# Editing a nanobody against Hymenobacter TonB

The starting design was a 122-residue nanobody (VHH), set against a largely helical surface of the energy transducer TonB from Hymenobacter. All structures and effects on binding described here were computed, and none was measured.

Target sequence: MKNFTQFLLLMTGLLLGASRLQAQDVVAGGTHAGGGAGLAPAAAVSPDSIYVNTDSRPAFAGGDAALTAYLRKNIHYPEAALRQQVSGRVYVSFVLDRTGRVTDAHVVRGPGYGLNDEALRLVWLMPNWQPALQQGQPVRTACTIPINFDTQR

Starting nanobody: QVQLQESGGGLVQAGGSLRLSCAASGTISNIVYMGWYRQAPGKERELVAGILSGGNTFYADSVKGRFTISRDNAKNTVYLQMNSLKPEDTAVYYCAVAMRDSYDPLGIKQYWGQGTQVTVSS

Co-folded model of the target and the binder:
Amino acid sequence: MKNFTQFLLLMTGLLLGASRLQAQDVVAGGTHAGGGAGLAPAAAVSPDSIYVNTDSRPAFAGGDAALTAYLRKNIHYPEAALRQQVSGRVYVSFVLDRTGRVTDAHVVRGPGYGLNDEALRLVWLMPNWQPALQQGQPVRTACTIPINFDTQR
Amino acid sequence: QVQLQESGGGLVQAGGSLRLSCAASGTISNIVYMGWYRQAPGKERELVAGILSGGNTFYADSVKGRFTISRDNAKNTVYLQMNSLKPEDTAVYYCAVAMRDSYDPLGIKQYWGQGTQVTVSS
């Protein structure tokens, strides 16, 4: 078996069978340079790693209600999407750095018609989030959020 | 109040280069973004490139590798270096500056320049 997918399955199986120490430092949604197991959790908080699962999740300042208010207040519905009555969700993936600032944003999928670019604008213009914490230390974390566009609203 | 002064547009042959600039003046506070949009005739204004107050940049896919955005913080000026221009880049280019509202941290005020024409002939 030579495929990357098969190699990854063997690595995952080995970790589950061998130590069962916290290896959750390698996660599907983010890019993780090491890809390794969490064999040294307290000493292994790496400033360069991107985490997906953390002890304390990142949060938009003011919570989900504030995030909703931010989106409603700042959405500029694209004219092309209005003309063709395009509604839908744009999924934007991004990294929050150790200060809660958005970095590395990109669209995972969306309907187009300008909606993808508007979603990126909204994400890039967000105020700093409360950063993720791992063992009490701020860490970089990968996030993906849906941004809903509805022509009836 | 904020005033945006754009310059650097014009007519250029395909494969050529232009450099746009936009200087912001007036009551400048809490800039979170400076960047460029463009609007071709009969089309909606679309994002081209942006630079955040923290220095991170982003680009539309259609211009990656050809356009470079940069900023001079001392002059509150943003630049767009446009290389390898194509006829499809023909548009009015608008400077955009976003400032966080001083009284509502969830609010963003966006200011637009008057636009500068870029025409790329084949």
């Amino acid at each position: 078996m030579k495929n990357f997918t098969q190699f990854l399955l063997l690595m995952t199986g080995l970790l589950l069978g061998a130590s069962r120490l916290q290896a959750q430092d390698v996660v599907a949604g983010g890019t993780h340079a090491g890809g390794g197991a969490g064999l040294a959790p307290a000493a292994a908080v790496s400033p360069d790693s991107i985490y997906v699962n953390t002890d304390s999740r990142p949060a938009f300042a003011g919570g989900d209600a504030a995030l909703t208010a931010y989106l409603r207040k700042n959405i500029h519905y694209p004219e092309a999407a209005l003309r063709q009555q395009v509604s839908g969700r744009v999924y934007v993936s991004f990294v929050l750095d150790r200060t809660g600032r958005v970095t590395d944003a990109h669209v995972v999928r969306g309907p187009g018609y300008g909606l993808n670019d508007e979603a990126l604008r909204l994400v890039w213009l967000m105020p700093n989030w409360q950063p993720a914490l791992q063992q009490g230390q701020p860490v970089r974390t990968a996030c993906t959020i849906p941004i809903n566009f509805d022509t009836q609203r | 109040q904020v005033q945006l002064q754009e310059s650097g547009g014009g007519l250029v042959q395909a494969g050529g280069s232009l450099r746009l600039s936009c200087a912001a003046s007036g009551t400048i506070s809490n800039i979170v973004y400076m960047g460029w949009y463009r609007q071709a005739p009969g089309k909606e204004r679309e994002l081209v490139a942006g630079i955040l107050s923290g220095g991170n940049t982003f680009y539309a896919d259609s211009v990656k590798g050809r356009f470079t955005i940069s900023r001079d913080n001392a002059k509150n000026t943003v630049y767009l270096q446009m290389n390898s221009l194509k006829p499809e880049d023909t548009a009015v280019y608008y400077c955009a500056v976003a400032m966080r509202d001083s009284y509502d941290p969830l609010g963003i005020k966006q200011y637009w320049g008057q636009g500068t024409q870029v025409t790329v002939s084949s």

Residues are numbered sequentially along each chain, without an antibody numbering scheme. The nanobody's CDR2 gathered L52, N56 and F58 around the target's W124, while Y33 of CDR1 and A98 of CDR3 rested on the neighbouring L125.

CDR3 supplied the other contacts. Its L106 lay against the target's F60 and A66, its I108 against Y70, N74 and L125, and both hydrogen-bonded to N74 through their backbones. Among the binder's polar side chains, D104 formed a salt bridge with K73, Q110 hydrogen-bonded to R121, and R100 bonded to the L125 backbone while leaning on P127. This design was the first reference, the running best on which edits were made and against which they were judged.

## 1. F58->G and D104->N

The binder's F58 had lain against the target's W124, and D104 had paired with K73. With glycine and asparagine in their places, the modelled interaction got weaker. No reliable pose emerged, so the loss of the ring, the charge or both could have been responsible.

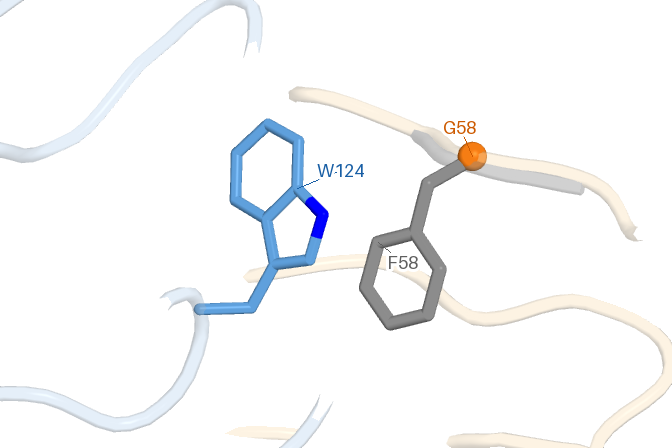
F58->G is overlaid on the reference pose beside W124, with the old side chain gray, the new one orange and target residues blue. Dashes in these pictures mark polar contacts in a single prediction; the text counts only contacts that most of the models share.

## 2. L52->N and L106->E

Two binder leucines became polar: L52, which touched the target's W124, and L106, which touched F60 and A66. By the model, this variant was less likely to bind. Its placement was uncertain, though burying a carboxylate against a nonpolar patch would plausibly be costly.

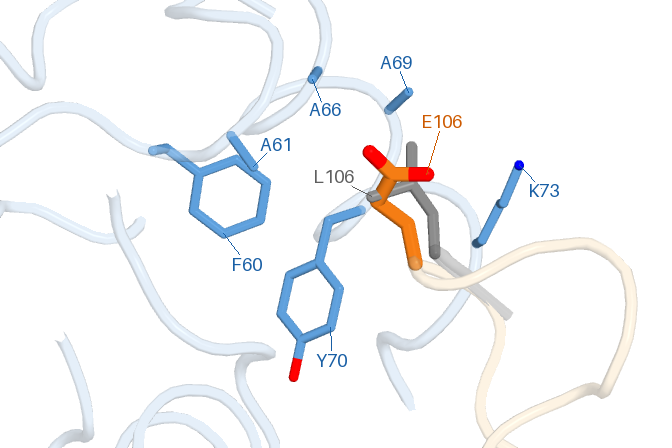
L106->E is shown among the target's F60, A66, Y70 and K73.

## 3. N56->G

This edit removed the side chain of N56, a CDR2 residue resting on the target's W124. The modelled interaction was essentially unchanged, and the edit was not kept. Glycine made no consistent contact, suggesting that the asparagine had contributed little in this design.

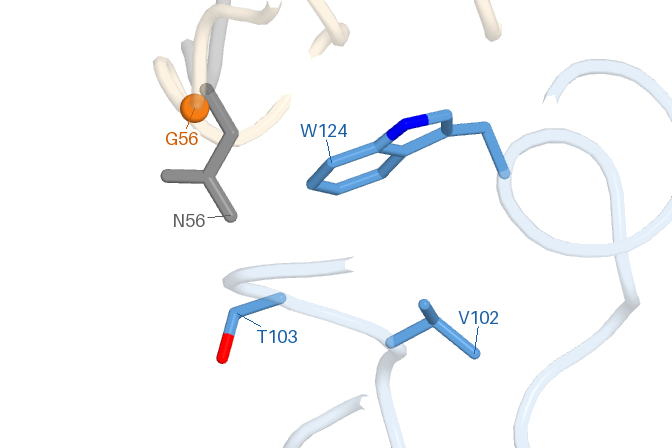
N56->G appears with the target's V102, T103 and W124.

## 4. F58->L and D104->N

Leucine replaced the F58 ring beside the target's W124, and asparagine again replaced the aspartate facing K73. The model judged binding less likely and could not place the nanobody with confidence. Keeping position 58 hydrophobic was evidently not enough when position 104 was neutral.

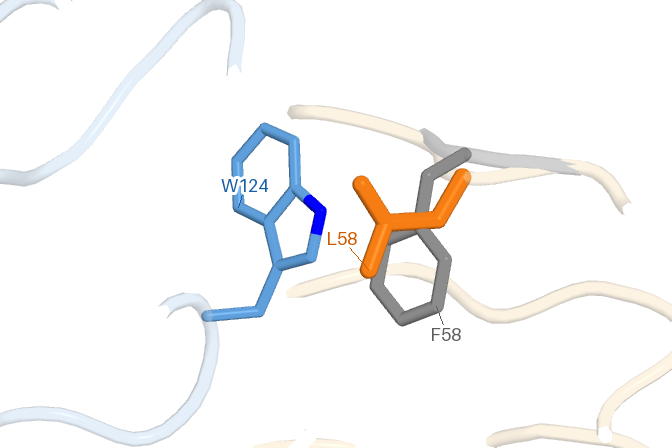
F58->L is superimposed on the reference pose next to the target's W124.

## 5. V32->I and Y33->T

In CDR1, V32 only grazed the target's L125, whereas Y33 sat against it. Enlarging the first and shrinking the second weakened the modelled interaction. There was no dependable structure to inspect. Threonine may have been too short to cover L125, but the extra bulk at position 32 could also have mattered.

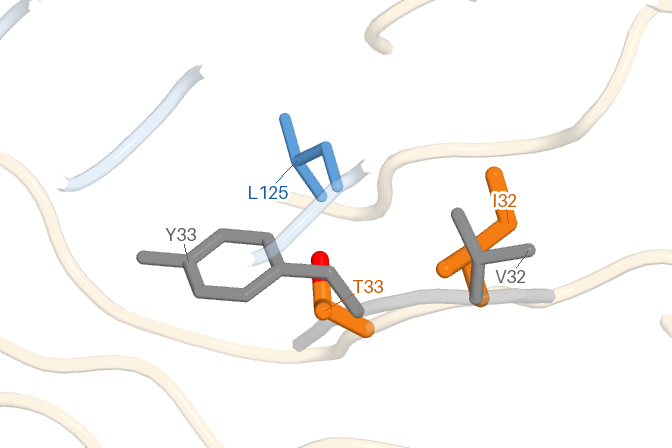
Y33->T and V32->I are drawn with the target's L125.

## 6. L106->Y

Tyrosine alone was substituted for L106, the CDR3 residue lying on the target's F60 and A66. The variant was less likely to bind, by the model, and its pose was unresolved. Here the cost belonged to a single edit. The site probably suited a compact, branched hydrocarbon better than a long, rigid ring tipped with a hydroxyl.

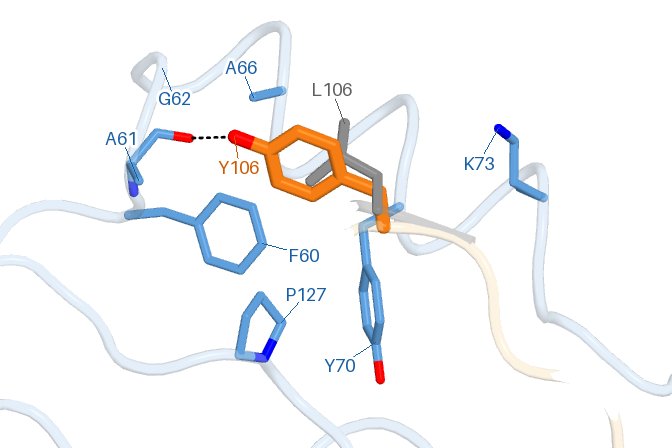
L106->Y is shown with target residues including F60, A66, Y70 and P127.

## 7. D104->E and I108->V

These edits lengthened the acid paired with the target's K73 and trimmed the isoleucine touching Y70, N74 and L125. The modelled interaction became weaker, with no trustworthy geometry. Since the charge was preserved, the reach of the salt bridge or the fit at position 108 may have suffered.

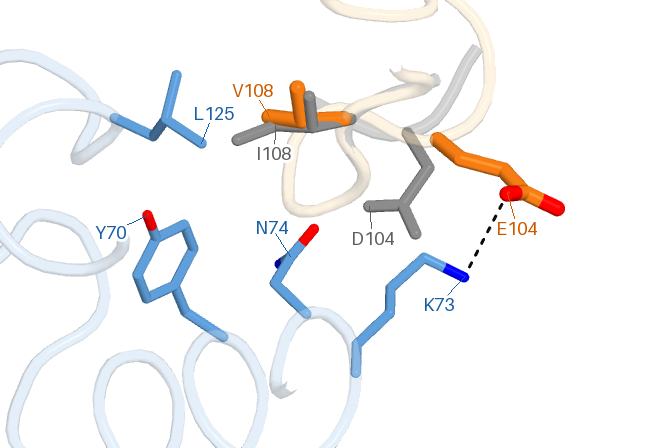
I108->V and D104->E appear beside the target's Y70, K73, N74 and L125.

## 8. F58->Y and D104->Q

The binder's F58, on the target's W124, gained a hydroxyl, while D104, opposite K73, became a neutral amide. Binding was less likely in the model, and the new contacts could not be assigned. The ring survived this time, which pointed tentatively to the missing charge, although the hydroxyl was not tested separately.

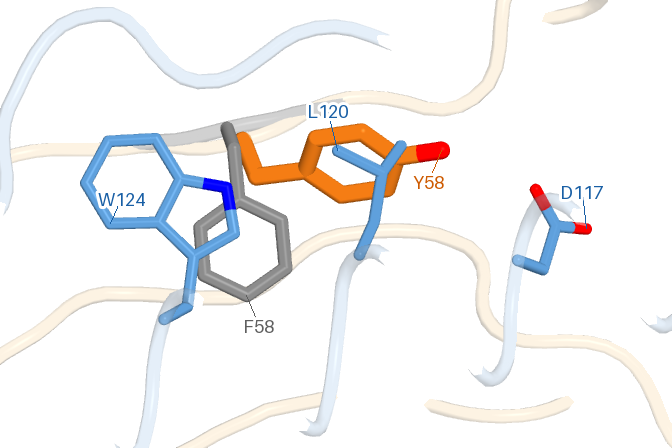
F58->Y is laid onto the reference pose near the target's D117, L120 and W124.

## 9. D104->E and G107->R

Glutamate replaced D104, the partner of the target's K73, and arginine replaced G107, which only brushed K73 and N74. Together they made the modelled interaction weaker and left the pose in doubt. A positive side chain near K73 might have repelled it, or the longer acid might have paired poorly.

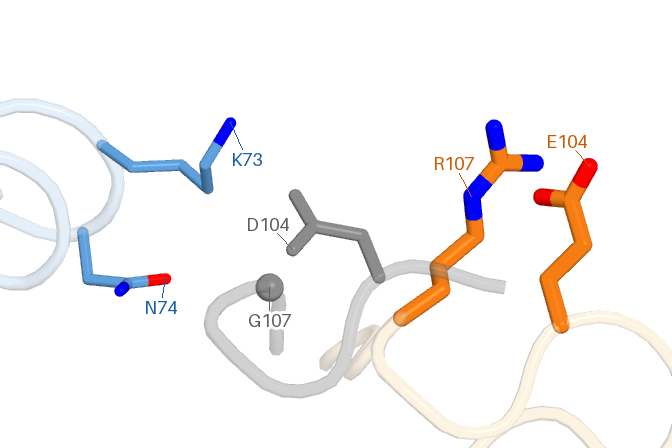
G107->R and D104->E are overlaid on the reference pose with the target's K73 and N74.

## 10. F58->Y and L106->D

This variant put tyrosine where F58 met the target's W124, and aspartate where L106 met F60 and A66. It was less likely to bind, according to the model, which found no convincing arrangement. As in variant 2, an acid facing a nonpolar surface was a reasonable suspect.

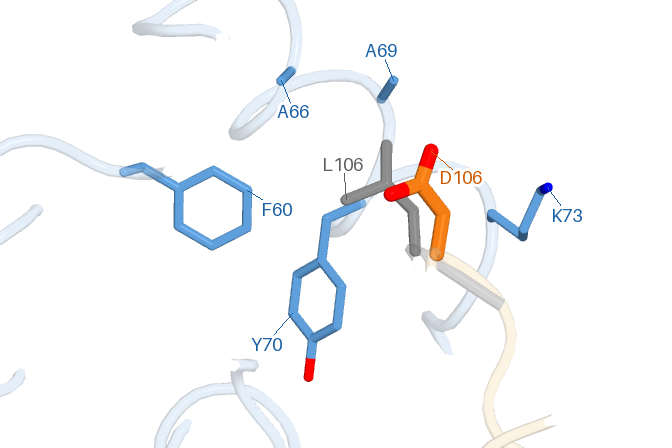
L106->D is shown with the target's F60, A66, A69, Y70 and K73.

## 11. L106->Y and Q110->M

The leucine on the target's F60 and A66 again became tyrosine, and Q110, hydrogen-bonded to R121, became methionine. The modelled interaction weakened, and the docking was too uncertain to read. Tyrosine had already been costly alone, so the result said little about methionine beyond its failure to compensate.

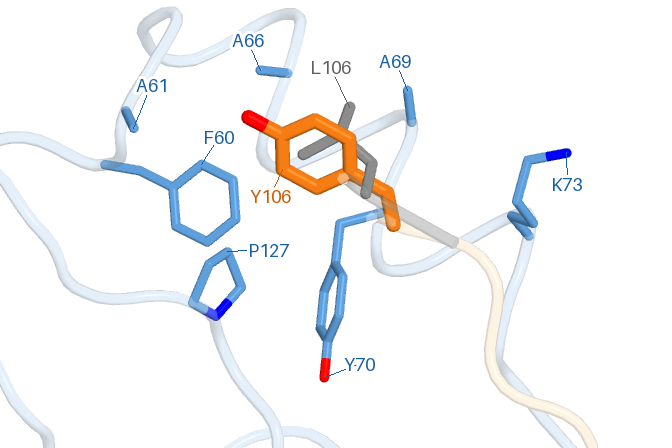
L106->Y is drawn amid the target's F60, A66, Y70, K73 and P127.

## 12. L52->N

The binder's L52, which rested on the target's W124, was changed to asparagine on its own. By the model, this variant was about as likely to bind as the reference, which stayed in place.

N52 still touched W124 and added a hydrogen bond to the target's V102 backbone. Elsewhere, the binder's Y33 gained contact with W124, and its L47 made a backbone hydrogen bond to D117. Position 52 thus tolerated a polar residue, implicating L106->E as the main problem in variant 2.

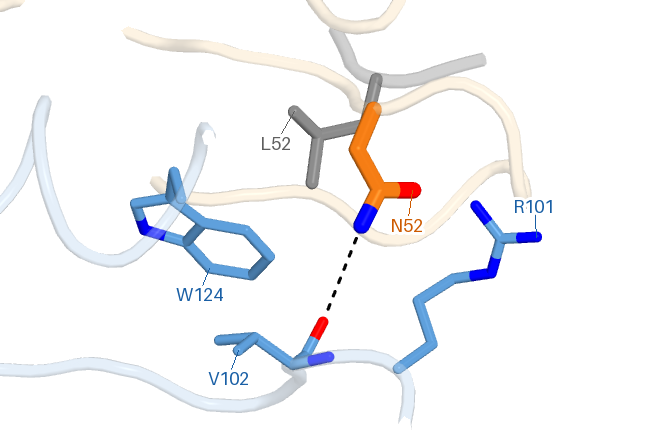
L52->N appears beside the target's R101, V102 and W124.

## 13. L52->I and I108->G

Isoleucine replaced L52 against the target's W124, and glycine replaced I108 against Y70, N74 and L125. The result was a weaker modelled interaction without a well-defined pose. Glycine may have left a gap and loosened CDR3, though the altered branching at position 52 could not be excluded.

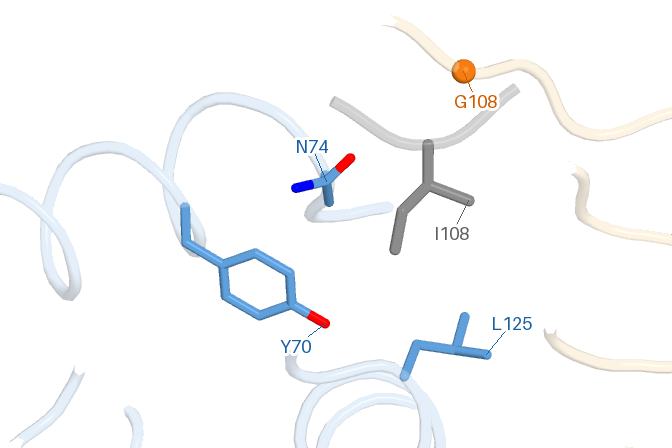
I108->G is superimposed on the reference pose with the target's Y70, N74 and L125.

## 14. G107->Y and I108->L

Adjacent CDR3 residues changed here: G107, which skimmed the target's K73 and N74, and I108, which contacted Y70, N74 and L125. The model made this variant less likely to bind. Its contacts were too uncertain to explain why, and the starting design remained the reference.

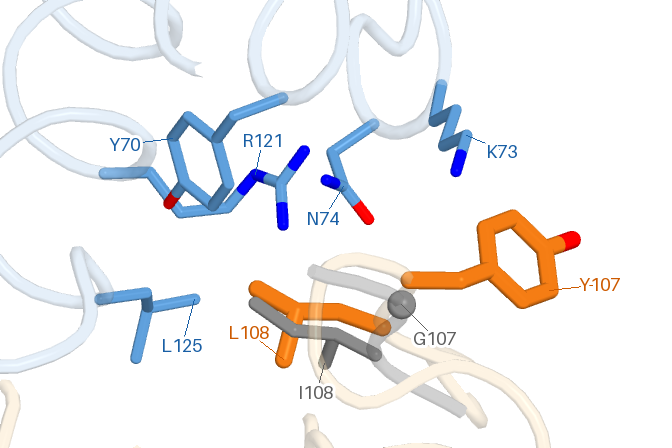
I108->L and G107->Y are shown with the target's Y70, K73, N74, R121 and L125.

## 15. L52->R and I108->Q

Arginine took the place of L52 on the target's W124, and glutamine that of I108 among Y70, N74 and L125. The modelled interaction got stronger, and both edits were carried forward in a new reference.

R52 stayed against W124 and hydrogen-bonded to the backbones of W124 and M126. Q108 kept the main-chain bond to N74 and added a hydrogen bond to the L125 backbone. The surroundings shifted too: the binder's Y33, Y37 and N56 gained contacts with W124, R121 and R101, respectively, while its R100 let go of L125 and P127 and its Q110 lost the bond to R121.

Both new side chains probably helped by being long enough to reach available backbone groups on the target. Neither was tried alone, so the credit could not be divided.

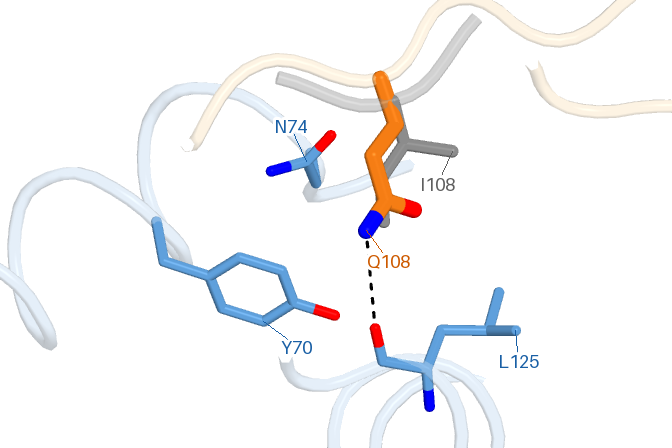
I108->Q is drawn with the target's Y70, N74 and L125.

## 16. G107->L

On the reference carrying R52 and Q108, leucine replaced G107, which had made only glancing contact with the target's K73 and N74. This variant was far more likely to bind, by the model, and became the reference.

L107 settled against K73, while the binder's Y37 lost its contact with R121. Leucine plausibly covered the hydrocarbon stem of the lysine, leaving its charged tip to D104. Arginine and tyrosine had been tried here only alongside other edits and on the earlier background, so their poorer results were not clean comparisons.

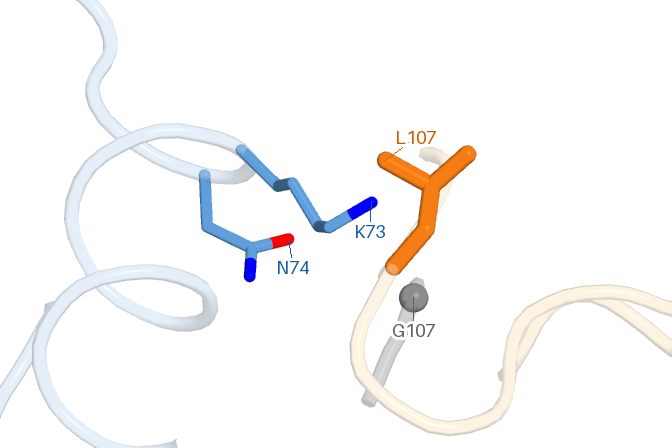
G107->L appears next to the target's K73 and N74.

## The final design

The best design was variant 16, combining L52->R, G107->L and I108->Q. Its modelled interaction was far stronger than that of the start, and its interface was predicted with confidence.

Final nanobody: QVQLQESGGGLVQAGGSLRLSCAASGTISNIVYMGWYRQAPGKERELVAGIRSGGNTFYADSVKGRFTISRDNAKNTVYLQMNSLKPEDTAVYYCAVAMRDSYDPLLQKQYWGQGTQVTVSS

In this complex the binder's L106 touched F60, A66, Y70 and K73, and its N56 bonded to the V102 backbone. The framework also took part: L47 lay against the target's R121, and E44 bonded to the A80 backbone and formed a salt bridge with R83. Some like charges remained close, with the binder's E44 near E79 and its E46 near D117.

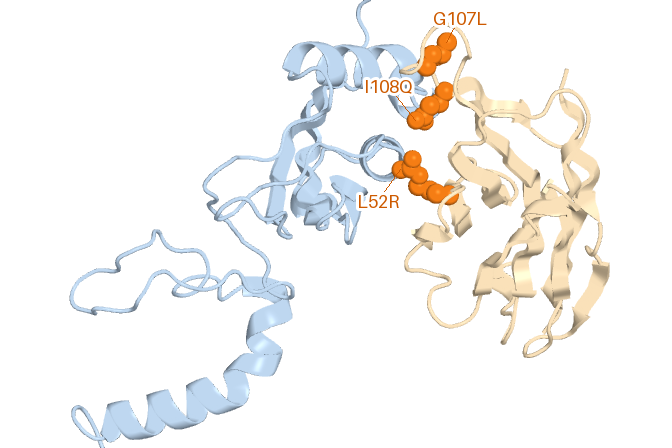
The whole final complex is shown with the target pale blue, the binder pale orange and the side chains that differ from the start as orange spheres.

## What this target wants from a binder

The predictions favored a CDR3 wrapped around the target's K73 and N74. That meant leucine at binder position 106 for the F60 and A66 patch, leucine at 107 against the lysine, and aspartate at 104 for its charge. Around the target's W124 and L125, they favored aromatic residues at binder positions 33 and 58, together with the pair R52 and Q108, whose long polar side chains reached the target's backbone. Position 56 appeared forgiving, at least in the starting design.

The clearest things to avoid were tyrosine or an acid at position 106. Every variant that replaced Y33, F58 or D104, or shortened residue 108, also had weaker predicted binding, but those edits always came with another, so the case against each was less certain.